Client: A tryptophan stands out in a helix of my target, a DUF930 domain-containing protein from Rhizobiaceae. How does my nanobody meet it?

The target sequence is: MIRPSRMLSAKVLSDPRSRKARKELALLSPPDQVEQLCGLEAMAQVGMWSETFRPDRIVAYAMADPQTNGNSFLAKGAALHSGRAWYALEFKCDLTEDRKKVVSFEFRVGEAIPREDWAEHNLPDEDTSVAPD

The starting nanobody is: EVQLVESGGGLVQPGGSLRLSCAASGGTSSISRVGWFRQAPGKEREFVAAINAPEDWTAYADSVKGRFTISADNSKNTAYLQMNSLKPEDTAVYYCAKPREGGSYDWGQGTLVTVSS

Consultant: That is target W49, numbering each chain sequentially, and binder F37, A50, W57, P99 and Y105 rest against it. Nearby, binder T58 and Y60 form backbone hydrogen bonds with target S5 and R3. All structures and outcomes here come from computer predictions, with nothing measured in a lab.

Client: What about a binder mutant with A50→D, R100→H and E101→D?

Consultant: It is predicted to be deleterious, and has no reliable pose. CDR3 residues 100 and 101 only graze the target beforehand, whereas A50 in CDR2 touches target W49. A charge beside that ring may be costly, but the changes cannot be separated.

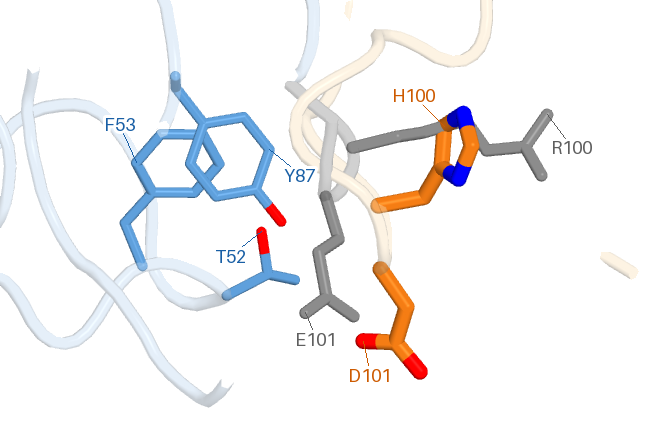
E101→D and R100→H are overlaid on the earlier pose near target T52, F53 and Y87, with old side chains gray, new ones orange and target residues blue. In every panel, a dashed line is a polar contact in that particular model; the description keeps to bonds found in a majority of the models.

Client: And R33→G with Y105→D?

Consultant: Predicted binding is improved, making this the working design. Surprisingly, both positions lose contacts: CDR1's R33 gives up hydrogen bonds to the target backbone at G47 and S50, and CDR3's Y105 leaves target W49. Binder A59 and K65 now meet target P4 and R3, and binder P99 hydrogen-bonds to target S50, so smaller residues may let the nanobody settle differently.

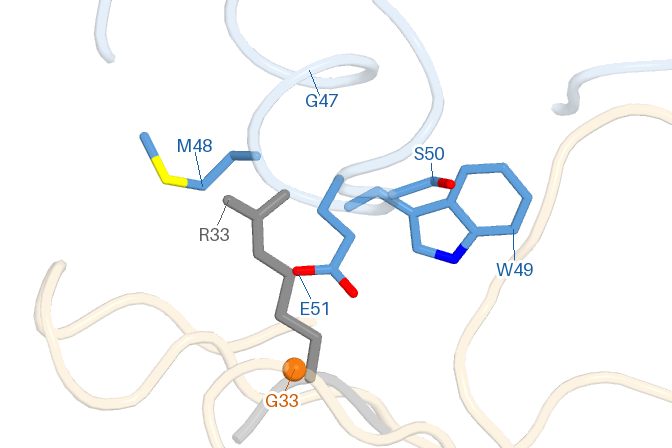
R33→G is shown beside target G47 through E51.

Client: Suppose I combine I31→T, W57→V, E101→G and D105→Y?

Consultant: Predicted binding is greatly reduced, with no dependable pose. W57 in CDR2 is my suspect among the four. It lies against target P4, L8, M48 and W49 and hydrogen-bonds to Q45, and valine has neither that reach nor a side-chain donor.

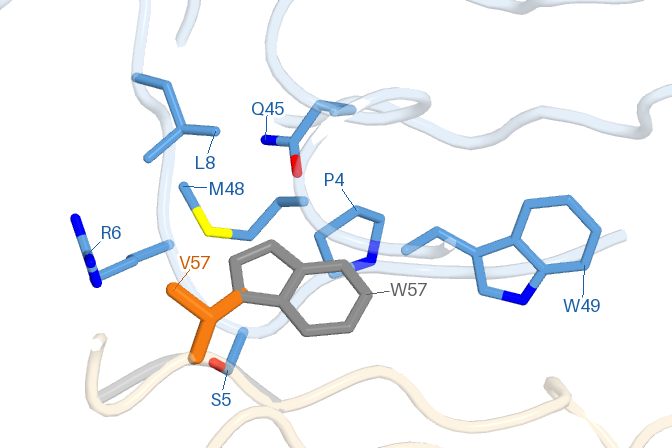
W57→V is overlaid on the earlier pose among target P4, Q45, M48 and W49.

Client: What does E55→Y do alone?

Consultant: It is predicted to be neutral, so it is not kept. Either CDR2 residue touches target M48 and bonds to target R6 through its own backbone, which needs no particular side chain.

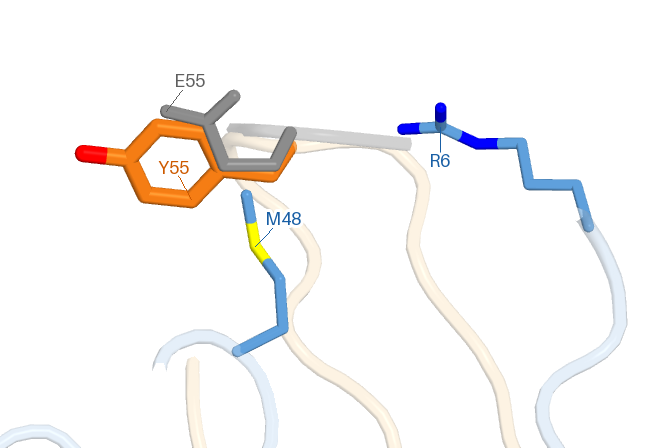
E55→Y appears with target R6 and M48.

Client: How about N52→I and T58→Y in CDR2?

Consultant: The pair is predicted to diminish binding sharply, and the pose becomes uncertain. Isoleucine cannot reproduce the hydrogen bond from binder N52 to the target M48 backbone. Tyrosine may be too bulky to replace T58, which bonds to target S5 through both backbone and side chain.

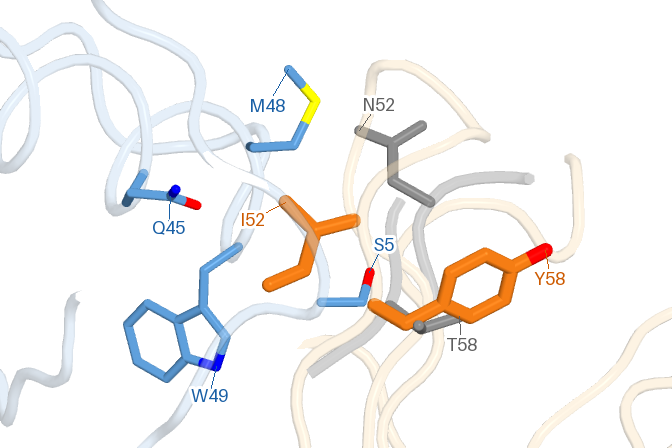
T58→Y and N52→I are overlaid on the earlier pose near target S5 and M48.

Client: And N52→V, P99→H and E101→I?

Consultant: Predicted binding is reduced. Binder V52 touches target M48 but loses the hydrogen bond. H99 only brushes target T52, giving up proline's contacts with W49 and S50, and I101 keeps target F53 but loses Y87. Any of these losses could contribute.

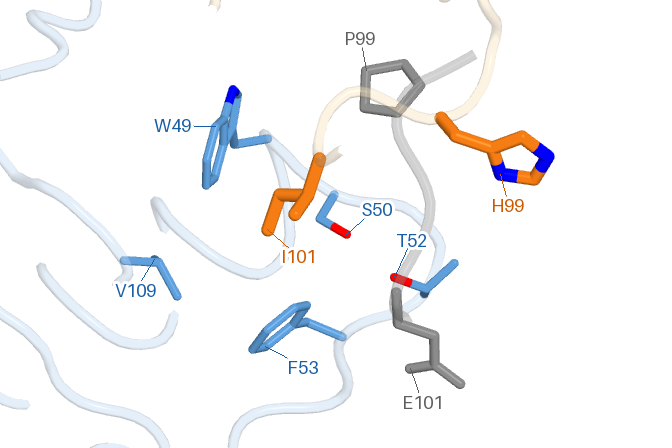
E101→I and P99→H are shown near target W49, T52 and F53, with the old binder overlaid on the new pose.

Client: What about R100→T by itself?

Consultant: That is predicted to be deleterious. Both residues merely skim the target around S50 and T52. Binder A59 loses contact with target P4, hinting at a shifted pose, but the local contacts offer no explanation.

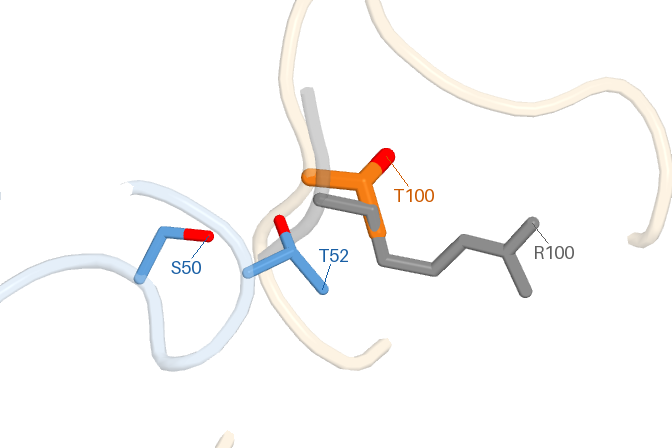
R100→T is drawn near target S50 and T52.

Client: How do T28→S, N52→R, E55→Y and E101→S fare?

Consultant: They are predicted to boost binding, and all four enter the working design. Binder R52 hydrogen-bonds to the target backbone at G47 as well as M48, and arginine's long reach plausibly suits carbonyls at a helix end. Binder F37 also returns to target W49. S101 still touches target F53 and Y87, Y55 keeps the old contacts and S28 makes none. No single change can take the credit.

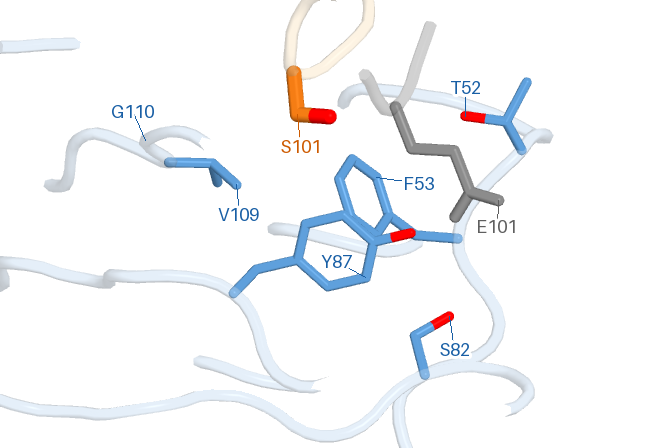
E101→S is shown with target T52, F53 and Y87.

Client: What happens with R52→Y and A59→L?

Consultant: This mutant is predicted to be strongly deleterious, with no trustworthy placement. Tyrosine probably cannot match arginine's backbone bonds, and leucine may crowd target P4, which CDR2's small A59 touches.

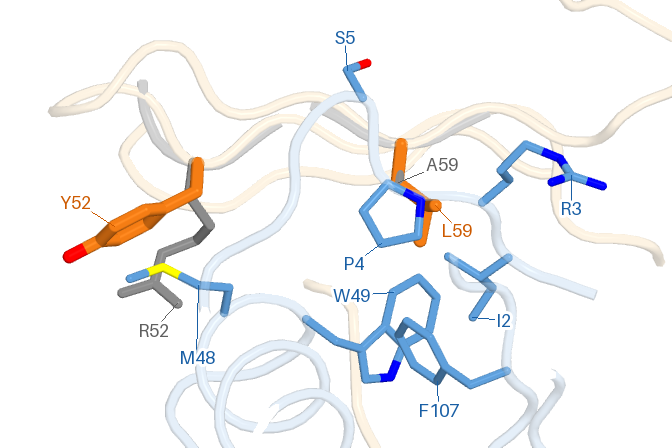
R52→Y and A59→L are overlaid on the earlier pose near target P4, M48 and W49.

Client: And V34→M, R52→N, Y55→E and S104→T?

Consultant: Predicted binding is reduced. Positions 34 and 104 make no lasting target contact, 55 keeps its contacts, and N52 loses the bond to target G47. Binder F37, F47 and A50 all leave target W49, and new contacts from binder R100 apparently do not compensate.

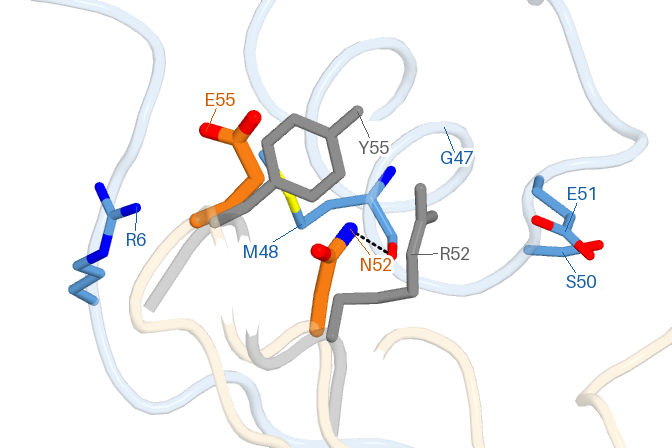
R52→N and Y55→E appear with target R6, G47 and M48.

Client: What about W57→M alone?

Consultant: It is predicted to diminish binding severely, leaving no convincing pose. Methionine is hydrophobic, but lacks the broad ring that spans target P4, M48 and W49 and the NH that can bond to Q45. Since valine also fares badly in its mutant, this spot seems to need more than a greasy side chain.

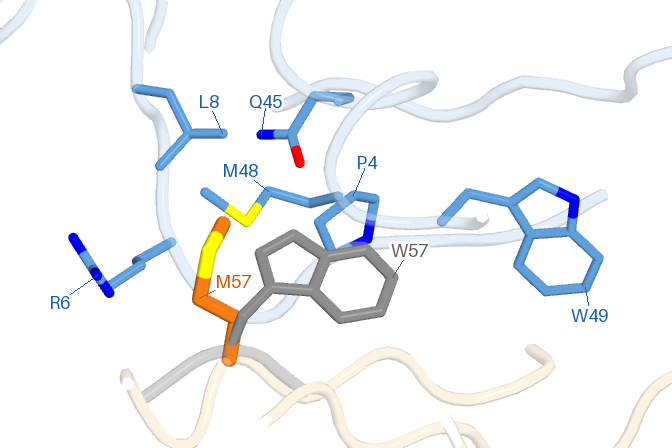
W57→M is overlaid on the earlier pose among target P4, Q45, M48 and W49.

Client: And R100→T in the present working design?

Consultant: Here predicted binding is unchanged, so R100 stays. Both residues only graze target W49 and S50. The earlier penalty evidently depends on the surrounding sequence.

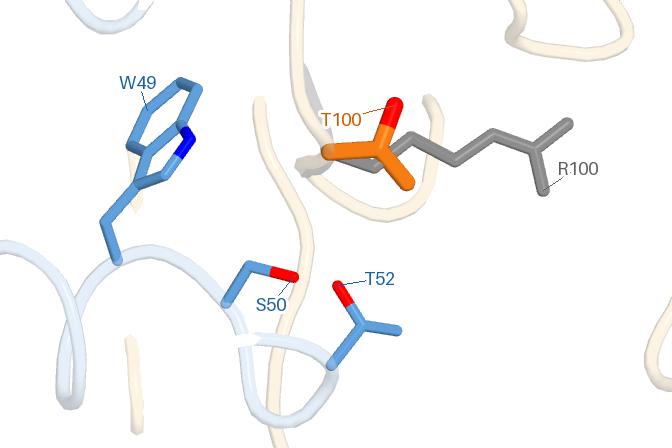
R100→T is drawn near target W49, S50 and T52.

Client: What does A59→M do?

Consultant: Predicted binding is heavily reduced, and the pose is unreliable. Together with the leucine mutant, this suggests little room against target P4. A larger side chain could pry apart the neighboring backbone bonds made by binder T58 and Y60.

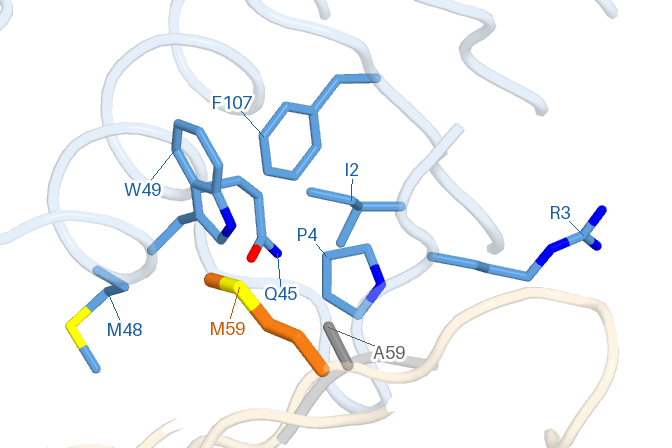
A59→M is shown near target I2, R3 and P4.

Client: How about A50→F, Y55→W, T58→N and G102→K?

Consultant: They are predicted to be highly deleterious, with no credible pose. Phenylalanine may crowd target W49, and asparagine may disturb the bonds to target S5. Binder Y55 touches target M48 and G102 hardly reaches target E111, but none of the four can be singled out.

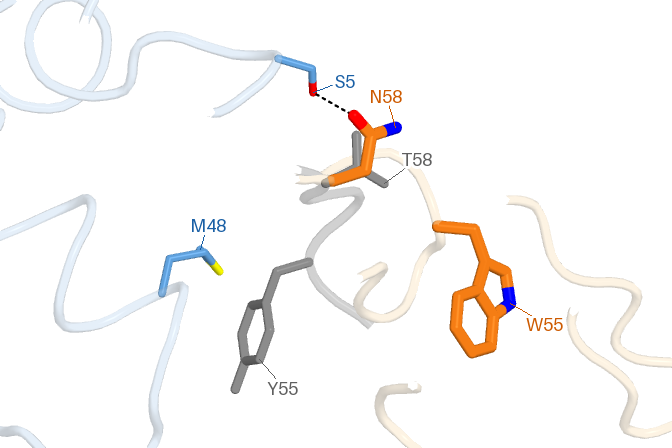
T58→N and Y55→W appear with target S5 and M48.

Client: And I31→V, R52→N, Y55→E and S101→G?

Consultant: The set is predicted to be neutral and is not kept. Binder N52 retains the bond to target M48, G101 loosens contact with target F53 and Y87, and positions 31 and 55 behave as before. Reverting 52 and 55 therefore need not cost anything, which tempers the case for arginine.

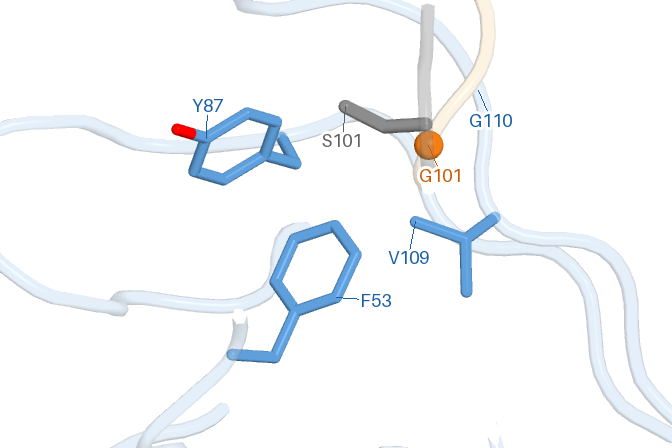
S101→G is drawn near target F53, Y87, V109 and G110.

Client: What about S32→D in CDR1?

Consultant: It is predicted to be beneficial and joins the working design. Serine makes no steady contact, and aspartate sits near the like-charged target E51, so the local contacts do not explain it. The gain may be indirect: binder D56 forms a salt bridge with target R6 and binder R52 leans on target M48, although binder F37 and A50 leave target W49.

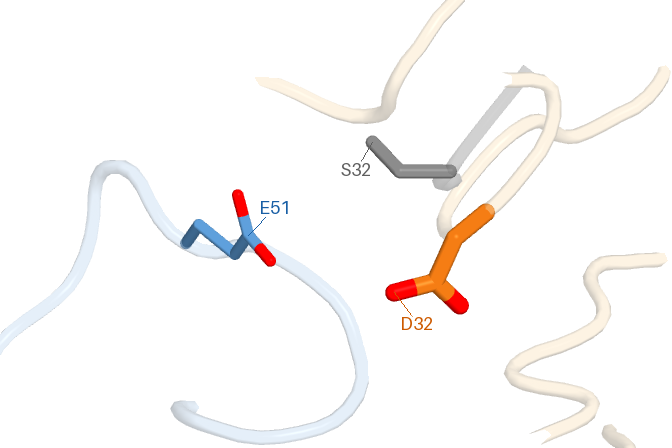
S32→D is shown beside target E51.

Client: Suppose I make G33→P, R52→N, S101→E and G103→P?

Consultant: Predicted binding is much reduced, although the prolines add contacts with target S50, E51 and E111. Binder N52 loses the salt bridge that R52 now makes with target E51, and E101 loses serine's hydrogen bonds to target T52. Arginine may matter more with the acidic binder D32 nearby, though this mutant does not isolate it.

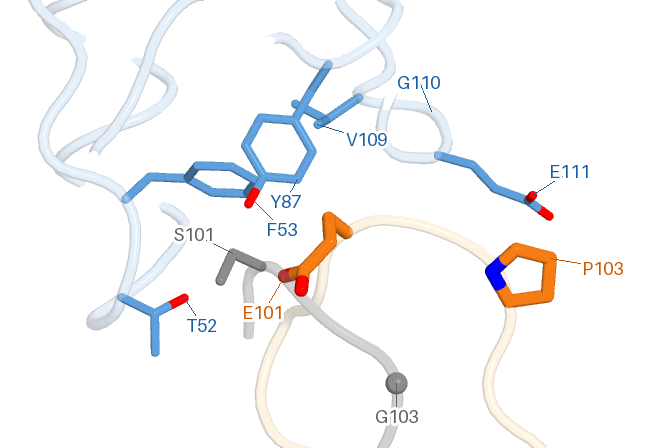
S101→E and G103→P appear with target T52, F53, Y87 and E111.

Client: And G33→E, R100→T and G103→P?

Consultant: These are predicted to boost binding and are carried forward. Binder T100 rests on target E51 where R100 touched T52, and binder P99 trades its contacts with target W49 and S50 for a backbone hydrogen bond to E51. P103 has no steady contact, and E33 brings another like charge near target E51. A reseated CDR3 may explain the gain.

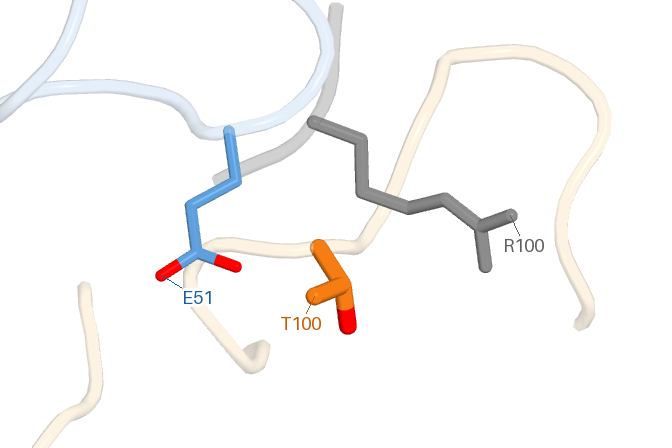
R100→T is shown at target E51, with the old binder overlaid on the new pose.

Client: Which design is best overall?

Consultant: That one, with a confidently modelled interface and predicted binding far above the start. It carries T28→S, S32→D, R33→E, N52→R, E55→Y, R100→T, E101→S, G103→P and Y105→D.

Its sequence is: EVQLVESGGGLVQPGGSLRLSCAASGGSSSIDEVGWFRQAPGKEREFVAAIRAPYDWTAYADSVKGRFTISADNSKNTAYLQMNSLKPEDTAVYYCAKPTSGPSDDWGQGTLVTVSS

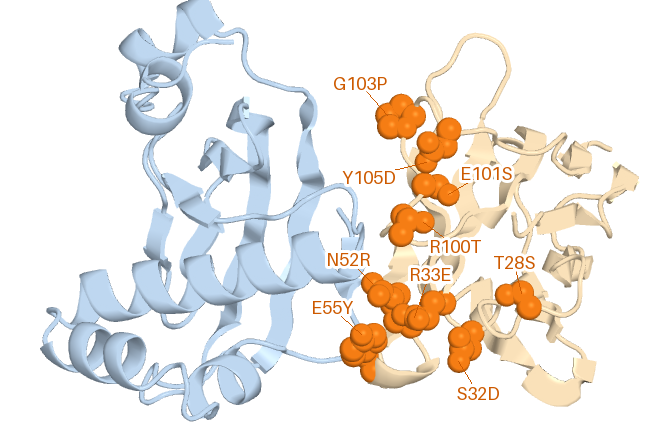
The final complex shows the target in pale blue, the binder in pale orange and side chains that differ from the start as orange spheres.

Client: So what does this target want from a binder?

Consultant: The predictions favor an interface built around CDR2. They favor tryptophan at binder 57, against target P4, M48 and W49, and a small alanine at 59. Binder T58 and Y60 pair with the target's opening backbone, F47 covers target I2 and W49, and D56 and D62 supply negative charges for target R6 and R3. Binder 52 does best with a hydrogen-bond donor for the M48 backbone, and arginine can also pair with target E51. Position 55 accepts glutamate or tyrosine, while CDR3 effects depend on context.

The predictions most clearly disfavor replacing W57 or enlarging A59. Changes at binder 50 and 58, and hydrophobic residues at 52, also look risky, though they appear only in combinations.